The target was a DUF6566 domain-containing protein from Burkholderia.

Target sequence: MHERIECHFDEFDGCEIIVESVQPAPGSTWMANVRVRKDGVESPRRYDFDTEYETSEEAKRAGFEIGRAIVRDINR

Starting minibinder: SALNLKDLPPDERKEVMKGFRKKWRKTMLKKVAEGRSLEDIMEEIINWLSDEEKKELVKEVYEEVKKELGQ

Folding the sequences together gives this model.
Amino acid sequence: MHERIECHFDEFDGCEIIVESVQPAPGSTWMANVRVRKDGVESPRRYDFDTEYETSEEAKRAGFEIGRAIVRDINR
Amino acid sequence: SALNLKDLPPDERKEVMKGFRKKWRKTMLKKVAEGRSLEDIMEEIINWLSDEEKKELVKEVYEEVKKELGQ
């Protein structure tokens, strides 16, 4: 058994949002990292290290909320 | 996924390392509070990981926690 990393993709307002939900230790809470790609250009990764996500799904949902905020900032 | 630390851009690497250190420290303290051996916990986390640089960081966090607990 090894480090759990689940990758999720969505498109929002002309940008691709990429979320990785990560369980860094056996039985640990999850963390999320987020990238946004527009016209082949990726944003730096944004990490949420402070929130305790009990499941990969929670980390995923939170990651996409972060991603949508980034996209709105890019497209304003 | 770019979760091998040496594959991360240098400007992201430090922040990512800091985040992983925080998560590992919290995990170690929680499991020690549950009655587990700190050394066993460190080995479990190391075996969970494939990235050698992460394994070295876990060893560093282990030594820091060991010192904090007086072990």
């Amino acid at each position: 058994m090894h480090e759990r990393i689940e990758c999720h993709f969505d498109e929002f307002d002309g940008c691709e949002i990429i979320v990785e939900s990560v369980q860094p230790a056996p039985g640990s809470t999850w963390m999320a990292n987020v990238r946004v790609r527009k016209d082949g250009v990726e944003s730096p990764r944004r990490y949420d290290f402070d929130t305790e996500y009990e499941t990969s799904e929670e980390a995923k949902r939170a990651g996409f909320e972060i991603g949508r905020a980034i996209v709105r900032d890019i497209n304003r | 996924s770019a979760l091998n630390l040496k594959d991360l851009p240098p400007d992201e690497r430090k922040e990512v390392m800091k985040g992983f250190r925080k998560k590992w420290r919290k995990t170690m303290l929680k499991k020690v509070a549950e009655g587990r051996s700190l050394e066993d916990i460190m080995e479990e986390i190391i075996n969970w990981l494939s990235d050698e640089e992460k394994k070295e960081l876990v060893k560093e966090v282990y030594e820091e926690v060991k010192k904090e607990l007086g072990q």

All structures, and every judgment that a mutation strengthened, weakened or preserved binding, were computed rather than measured.

The first candidate carried K22→Q, E44→I and I45→V. In the starting binder, K22 formed a salt bridge with target D50, while E44 and I45, on helix 2, lay against target loop residues P26 and A25. Had these mutations gone ahead, the starting design would have been the far better binder by prediction, so it remained the current lead. The candidate could not be placed reliably on the target, leaving the cause unclear.

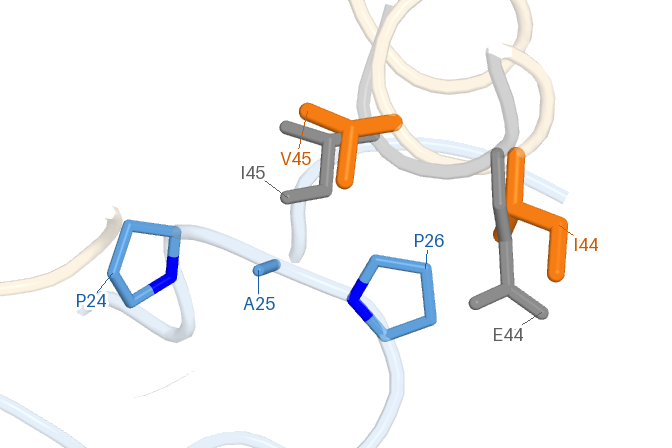
I45→V and E44→I, overlaid on the earlier pose near target P24, A25 and P26, with old side chains gray, new ones orange and target residues blue. Each close-up shows one of several predicted models, with close polar atoms joined by dashes; the text follows the consensus of the predictions, so the two can differ.

The next combined G19→M, K22→R and W48→Y. Binder G19 grazed target F49, K22 paired with target D50, and W48 nestled among target M1–R4, Q23, A25 and P26. With these in place, the binder was predicted to underperform the current lead. M19 reached target M31 and F49, and Y48 kept the backbone hydrogen bond to target E3, but R22 made no salt bridge and binder K31 lost its hydrogen bond to target P26. The polar losses may have outweighed the added packing.

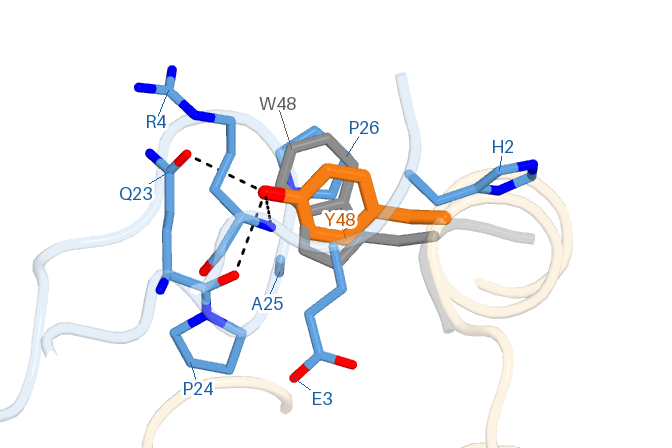
W48→Y beside target H2–R4 and Q23–P26.

Another candidate made K22→Q, N47→D and K54→Q. The binder's two lysines formed salt bridges with target D50 and E3 respectively, and N47 brushed target M1. Swapping these in left a weaker predicted binder. Both bridges disappeared, although binder K23 gained one with target E52. Removing positive charges while adding a negative one probably suited this acidic surface poorly.

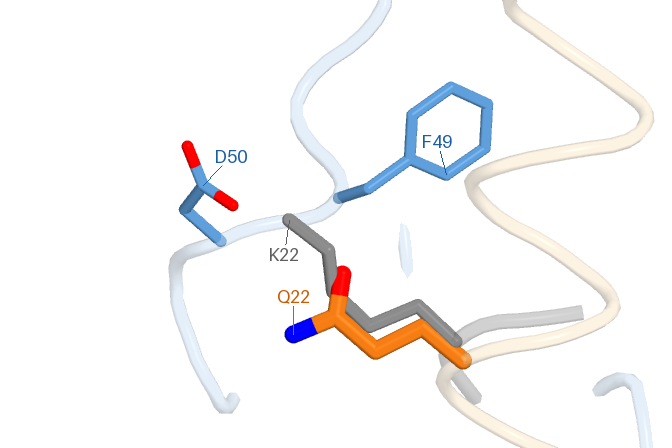
K22→Q beside target F49 and D50.

G19→I, K26→Y and W48→R replaced the glycine near target F49, a lysine paired with target E52, and the tryptophan between the target's N-terminus and its Q23–P26 loop. Had they been adopted, the current lead would have been much the better binder, according to the prediction. No dependable binding geometry emerged. A flexible, charged arginine was plausibly a poor substitute for a broadly packed ring, though its effect was not isolated.

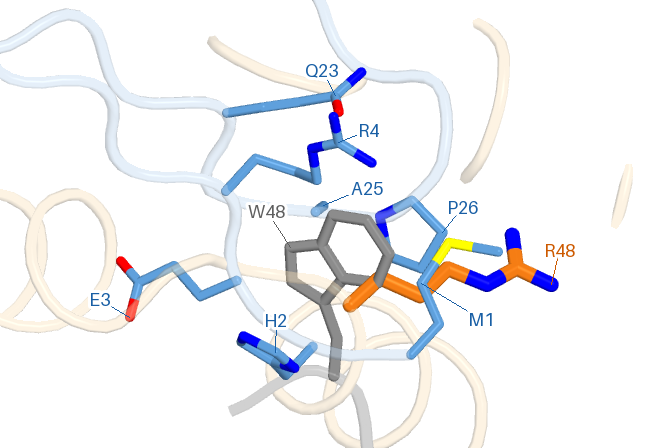
W48→R, overlaid on the earlier pose near target M1–R4, Q23, A25 and P26.

Next came L8→F, K22→Q and N47→S. Binder L8, in a loop, lightly touched target R45 and Y47, K22 bridged to target D50, and N47 skimmed target M1. So altered, the binder roughly matched the current lead in predicted binding. F8 settled against target Y47, and binder K23 gained hydrogen bonds to the target backbone. Either these gains offset the lost bridge, or that bridge contributed little.

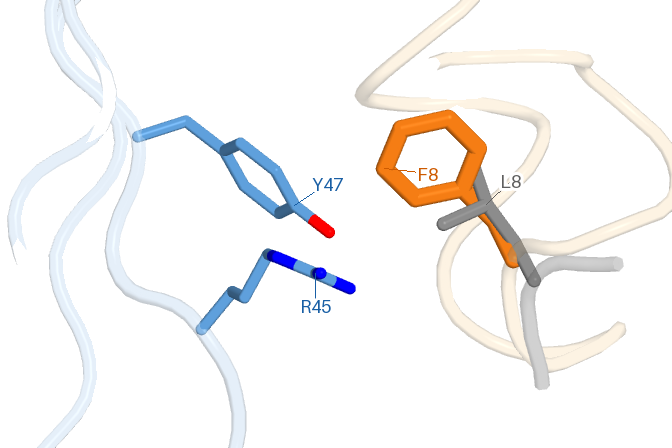
L8→F beside target R45 and Y47.

A2→S, K23→H and W48→Y followed. Binder A2 rested on target R45, and W48 on the target's N-terminus and Q23–P26 loop; K23 lay across target P24 and M31 and hydrogen-bonded to T29. The exchange left predicted binding about equally good. H23 preserved the lysine's contacts and reached target E52, while Y48 hydrogen-bonded to target E3, R4 and Q23. Tyrosine thus appeared a workable replacement for the larger ring.

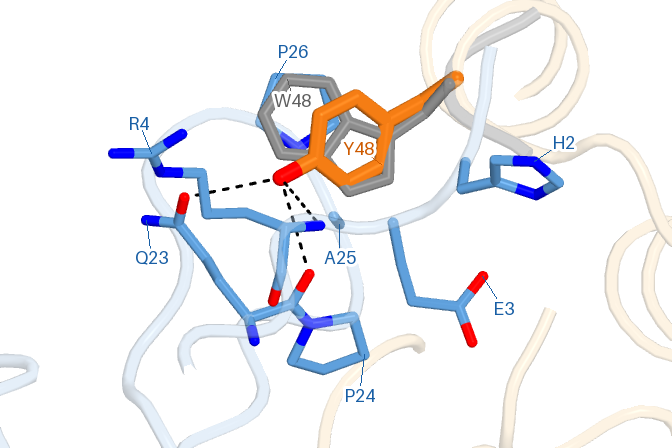
W48→Y among target H2–R4 and Q23–P26.

A related candidate carried G19→M, K23→Q and W48→Y, changing the binder's glycine near target F49, its lysine on target P24, T29 and M31, and the same tryptophan. Had these gone ahead, the current lead was expected to be the better binder. Yet M19 added packing on target M31 and F49, binder Q23 kept the bond to target T29, and Y48 stayed seated. The contacts did not explain the decline.

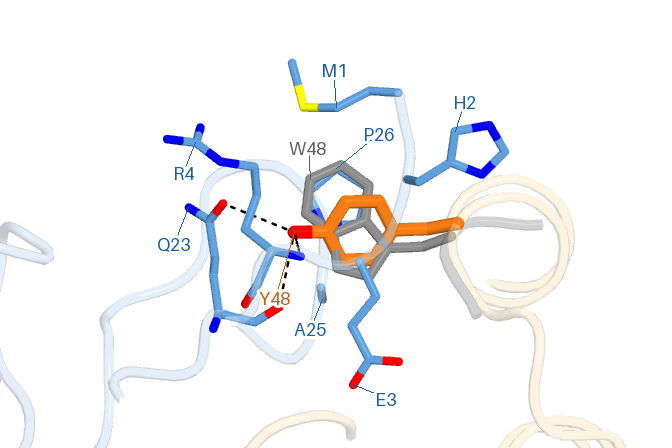
W48→Y beside target M1–R4, Q23, A25 and P26.

E15→M, K23→E and W48→Y changed that lysine and tryptophan again, along with a helix 1 glutamate that grazed target F49. With these in place, the binder fell below the current lead in predicted affinity. M15 met target Y47, but E23 brought a negative charge close to target E52, and binder K22 lost its bridge to target D50. Repulsion between the carboxylates was a likely contributor.

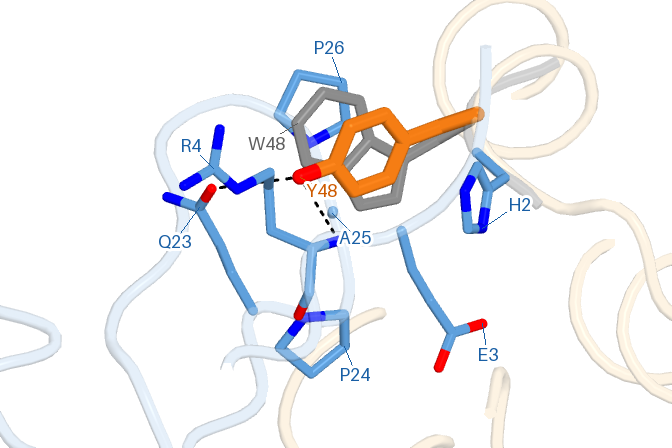
W48→Y with target H2–R4 and Q23–P26.

F20→I, K22→D and E44→R came next. Binder F20 covered target P24 and M31, K22 paired with target D50, and E44 leaned on target P26. Swapping them in left a far weaker predicted binder, with no trustworthy placement on the target. Losing an aromatic ring and setting an acid beside target D50 could both have hurt, as could the change at position 44.

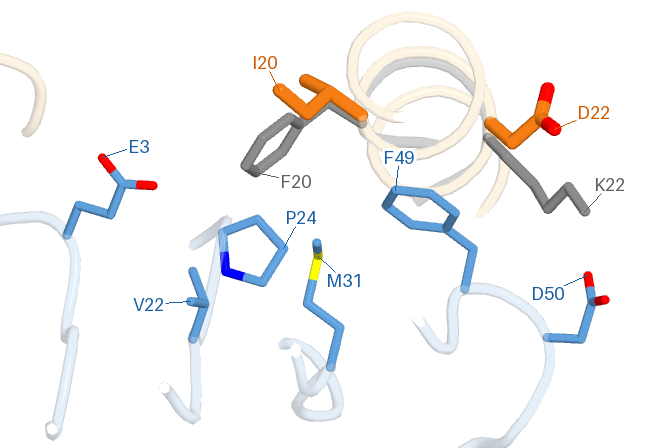
F20→I and K22→D, overlaid on the earlier pose near target E3, V22, P24, M31, F49 and D50.

F20→Y, W48→Y and S50→D altered the phenylalanine on target P24 and M31, the tryptophan by the target's N-terminus, and a loop serine without a lasting contact. If these went ahead, the current lead was predicted to be outperformed, and all three were carried forward. Y20 retained the ring's packing and added a hydrogen bond to target E3, Y48 kept the backbone bonds, and binder D50 brushed target H2. Since W48→Y had accompanied no earlier gain, the hydroxyl of Y20 was an attractive explanation, though untested alone.

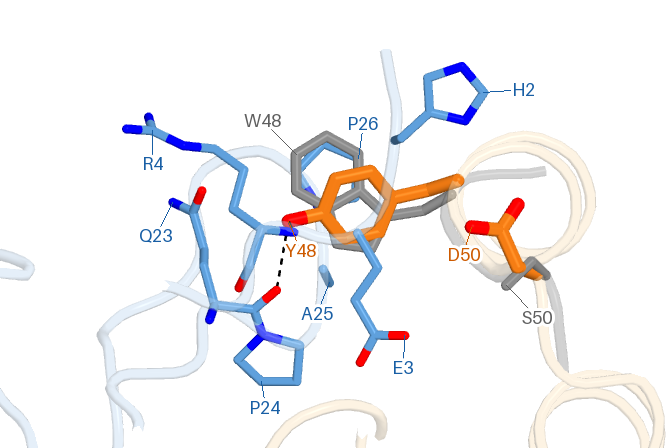
W48→Y and S50→D beside target H2–R4 and Q23–P26.

The new lead received E15→M, G19→M and K22→R, at helix 1 positions that touched target Y47, F49 and D50 respectively. With them in place, the binder was computed to roughly match the current lead. Both methionines lay against target F49, and R22 maintained the salt bridge, while binder W24 lost its packing on target P24. The extra hydrophobic contact apparently brought no net benefit.

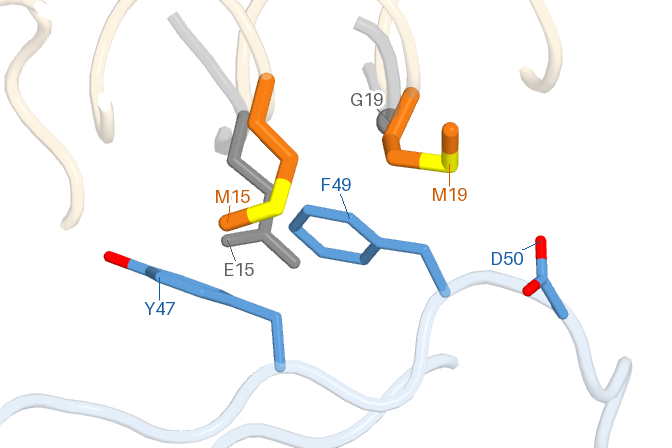
E15→M and G19→M beside target Y47, F49 and D50.

Another candidate combined E12→N, W24→Y and I45→V. Binder E12 formed a salt bridge with target R45 and a hydrogen bond with Y47, W24 bonded to the backbone of target P24, and I45 touched target A25. Introducing them left a much weaker predicted binder. N12 lost the glutamate's interactions and Y24 the backbone bond, whereas V45 still reached target A25. A short, neutral asparagine probably could not stand in for the charged glutamate, although all three mutations may have contributed.

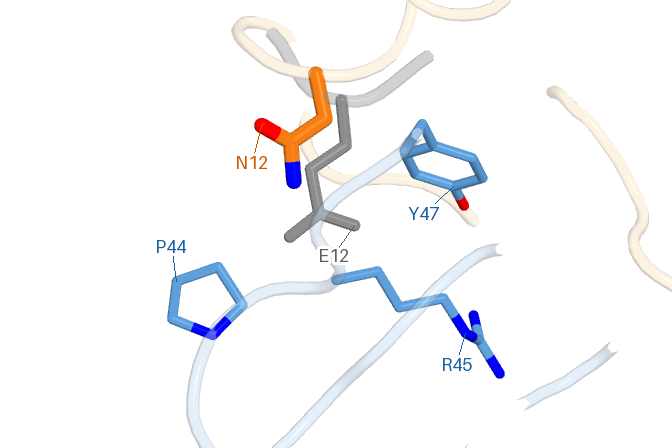
E12→N beside target P44, R45 and Y47.

S1→Y, V16→I and K23→Y followed. Binder S1 skimmed target I5 and E20, V16 sat against target Y47 and F49, and K23 hydrogen-bonded to target T29. Had these been accepted, the current lead would have been by far the better predicted binder. Y1 gained contacts with target C7 and E20, but I16 lost target F49, Y23 lost target T29, and binder E12 no longer hydrogen-bonded to target Y47. The bulkier side chains may have disturbed the seating of helix 1.

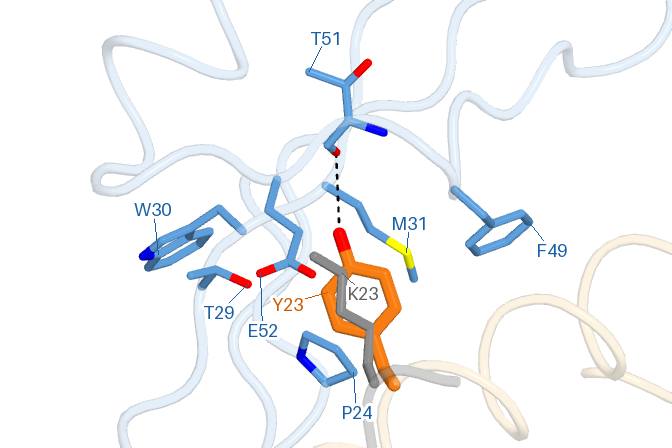
K23→Y beside target P24, T29–M31, F49, T51 and E52.

K23→H, Y48→W and K54→Q changed the lysine bonded to target T29, the tyrosine bonded to the target backbone at E3, R4 and Q23, and the helix 3 lysine paired with target E3. Carrying these, the binder was predicted to underperform the current lead by a wide margin. All those polar links vanished, though W48 still packed broadly and bonded to target H2. Both H23 and W48 had been tolerated before, so suspicion fell on K54→Q or on the combination.

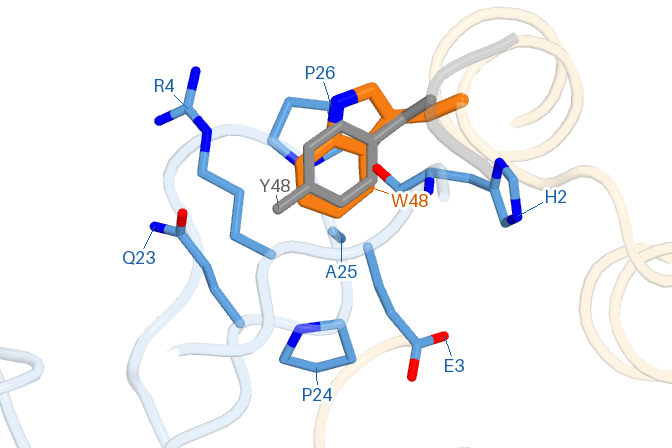
Y48→W beside target H2–R4 and Q23–P26.

Next were E12→V, E15→V and K23→F. Both binder glutamates touched target Y47, E12 also paired with target R45, and K23 bonded to target T29. Swapping in the three nonpolar residues weakened predicted binding. V12 had no stable contact and V15 only grazed target Y47, while F23 spread over target P24, T29–M31 and E52 without a hydrogen bond. Broader packing seemingly failed to repay the lost polar interactions.

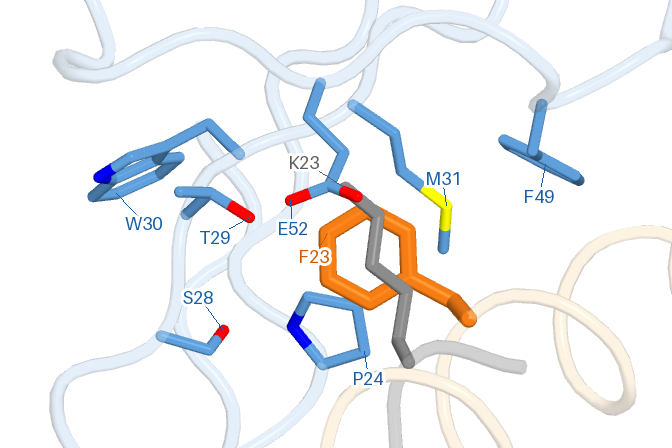
K23→F beside target P24, S28–M31, F49 and E52.

E15→M, K23→Q and T27→V all lay on helix 1, where the old residues touched target Y47, the P24, T29 and M31 patch, and A25 respectively. If they went ahead, the current lead was expected to be surpassed, and they were carried forward. M15 stayed on target Y47, binder Q23 hydrogen-bonded to both target T29 and E52, and V27 reached target S28 as well as A25. An amide able to donate and accept hydrogen bonds, flanked by more nonpolar packing, plausibly helped, though credit could not be divided. The gain came despite the loss of binder K22's salt bridge.

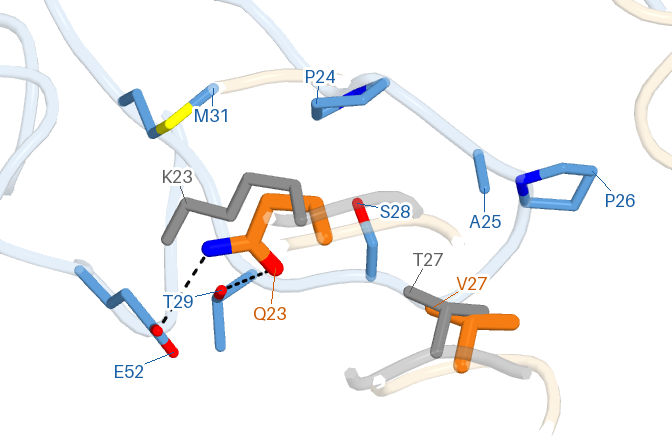
K23→Q and T27→V beside target P24–P26, S28, T29, M31 and E52.

This lead then received A2→S, G19→M and W24→M. Binder A2 brushed target E3 and I5, G19 grazed target M31 and F49, and W24 both touched and hydrogen-bonded to target P24. With these in place, the binder about matched the current lead in predicted binding, and they were not retained. M24 made no persistent contact, but M19 lay against target P24, M31 and F49, perhaps compensating for the missing tryptophan.

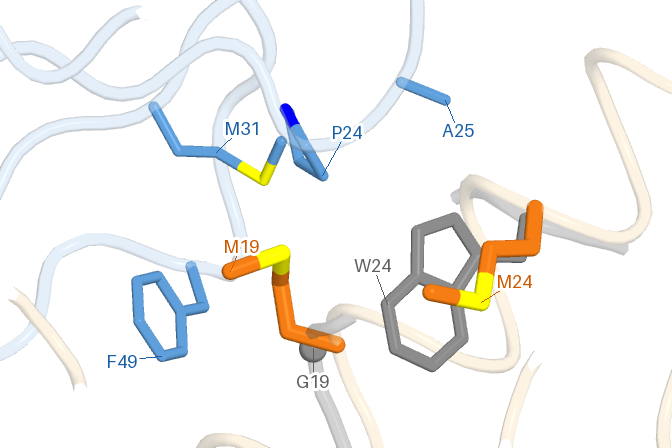
G19→M and W24→M beside target P24, A25, M31 and F49.

The best design overall therefore carried E15→M, F20→Y, K23→Q, T27→V, W48→Y and S50→D. Its interface was modelled with confidence, and it was predicted to bind far better than the starting design.

Final sequence: SALNLKDLPPDERKMVMKGYRKQWRKVMLKKVAEGRSLEDIMEEIINYLDDEEKKELVKEVYEEVKKELGQ

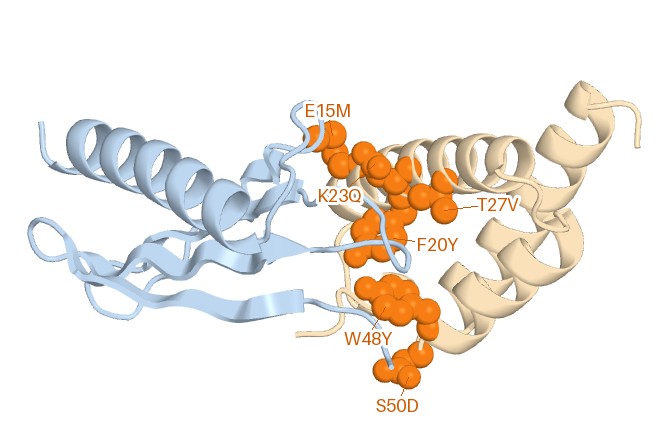
The final complex, with the target pale blue, the binder pale orange and the side chains that differ from the start as orange spheres.

The predictions favored a binder that surrounded the target's Q23–P26 loop with aromatic rings at binder positions 20 and 48, ideally tyrosines, supported by V27 and I45. Binder M15 and V16 supplied nonpolar cover for the target's Y47 and F49 patch. Around this packing, the favored polar residues were a glutamate at 12 for target R45, lysines at 26 and 54 for target E52 and E3, and a side chain at 23, such as glutamine, able to hydrogen-bond to target T29. The salt bridge to target D50 appeared dispensable, and methionine at binder position 19 brought no evident gain.

The predictions disfavored candidates that removed either ring, neutralized binder E12 or K54, put acids opposite target D50 or E52, placed phenylalanine or tyrosine at binder position 23, or altered binder E44 or I45. Because mutations always came in groups, each of these preferences remained an inference.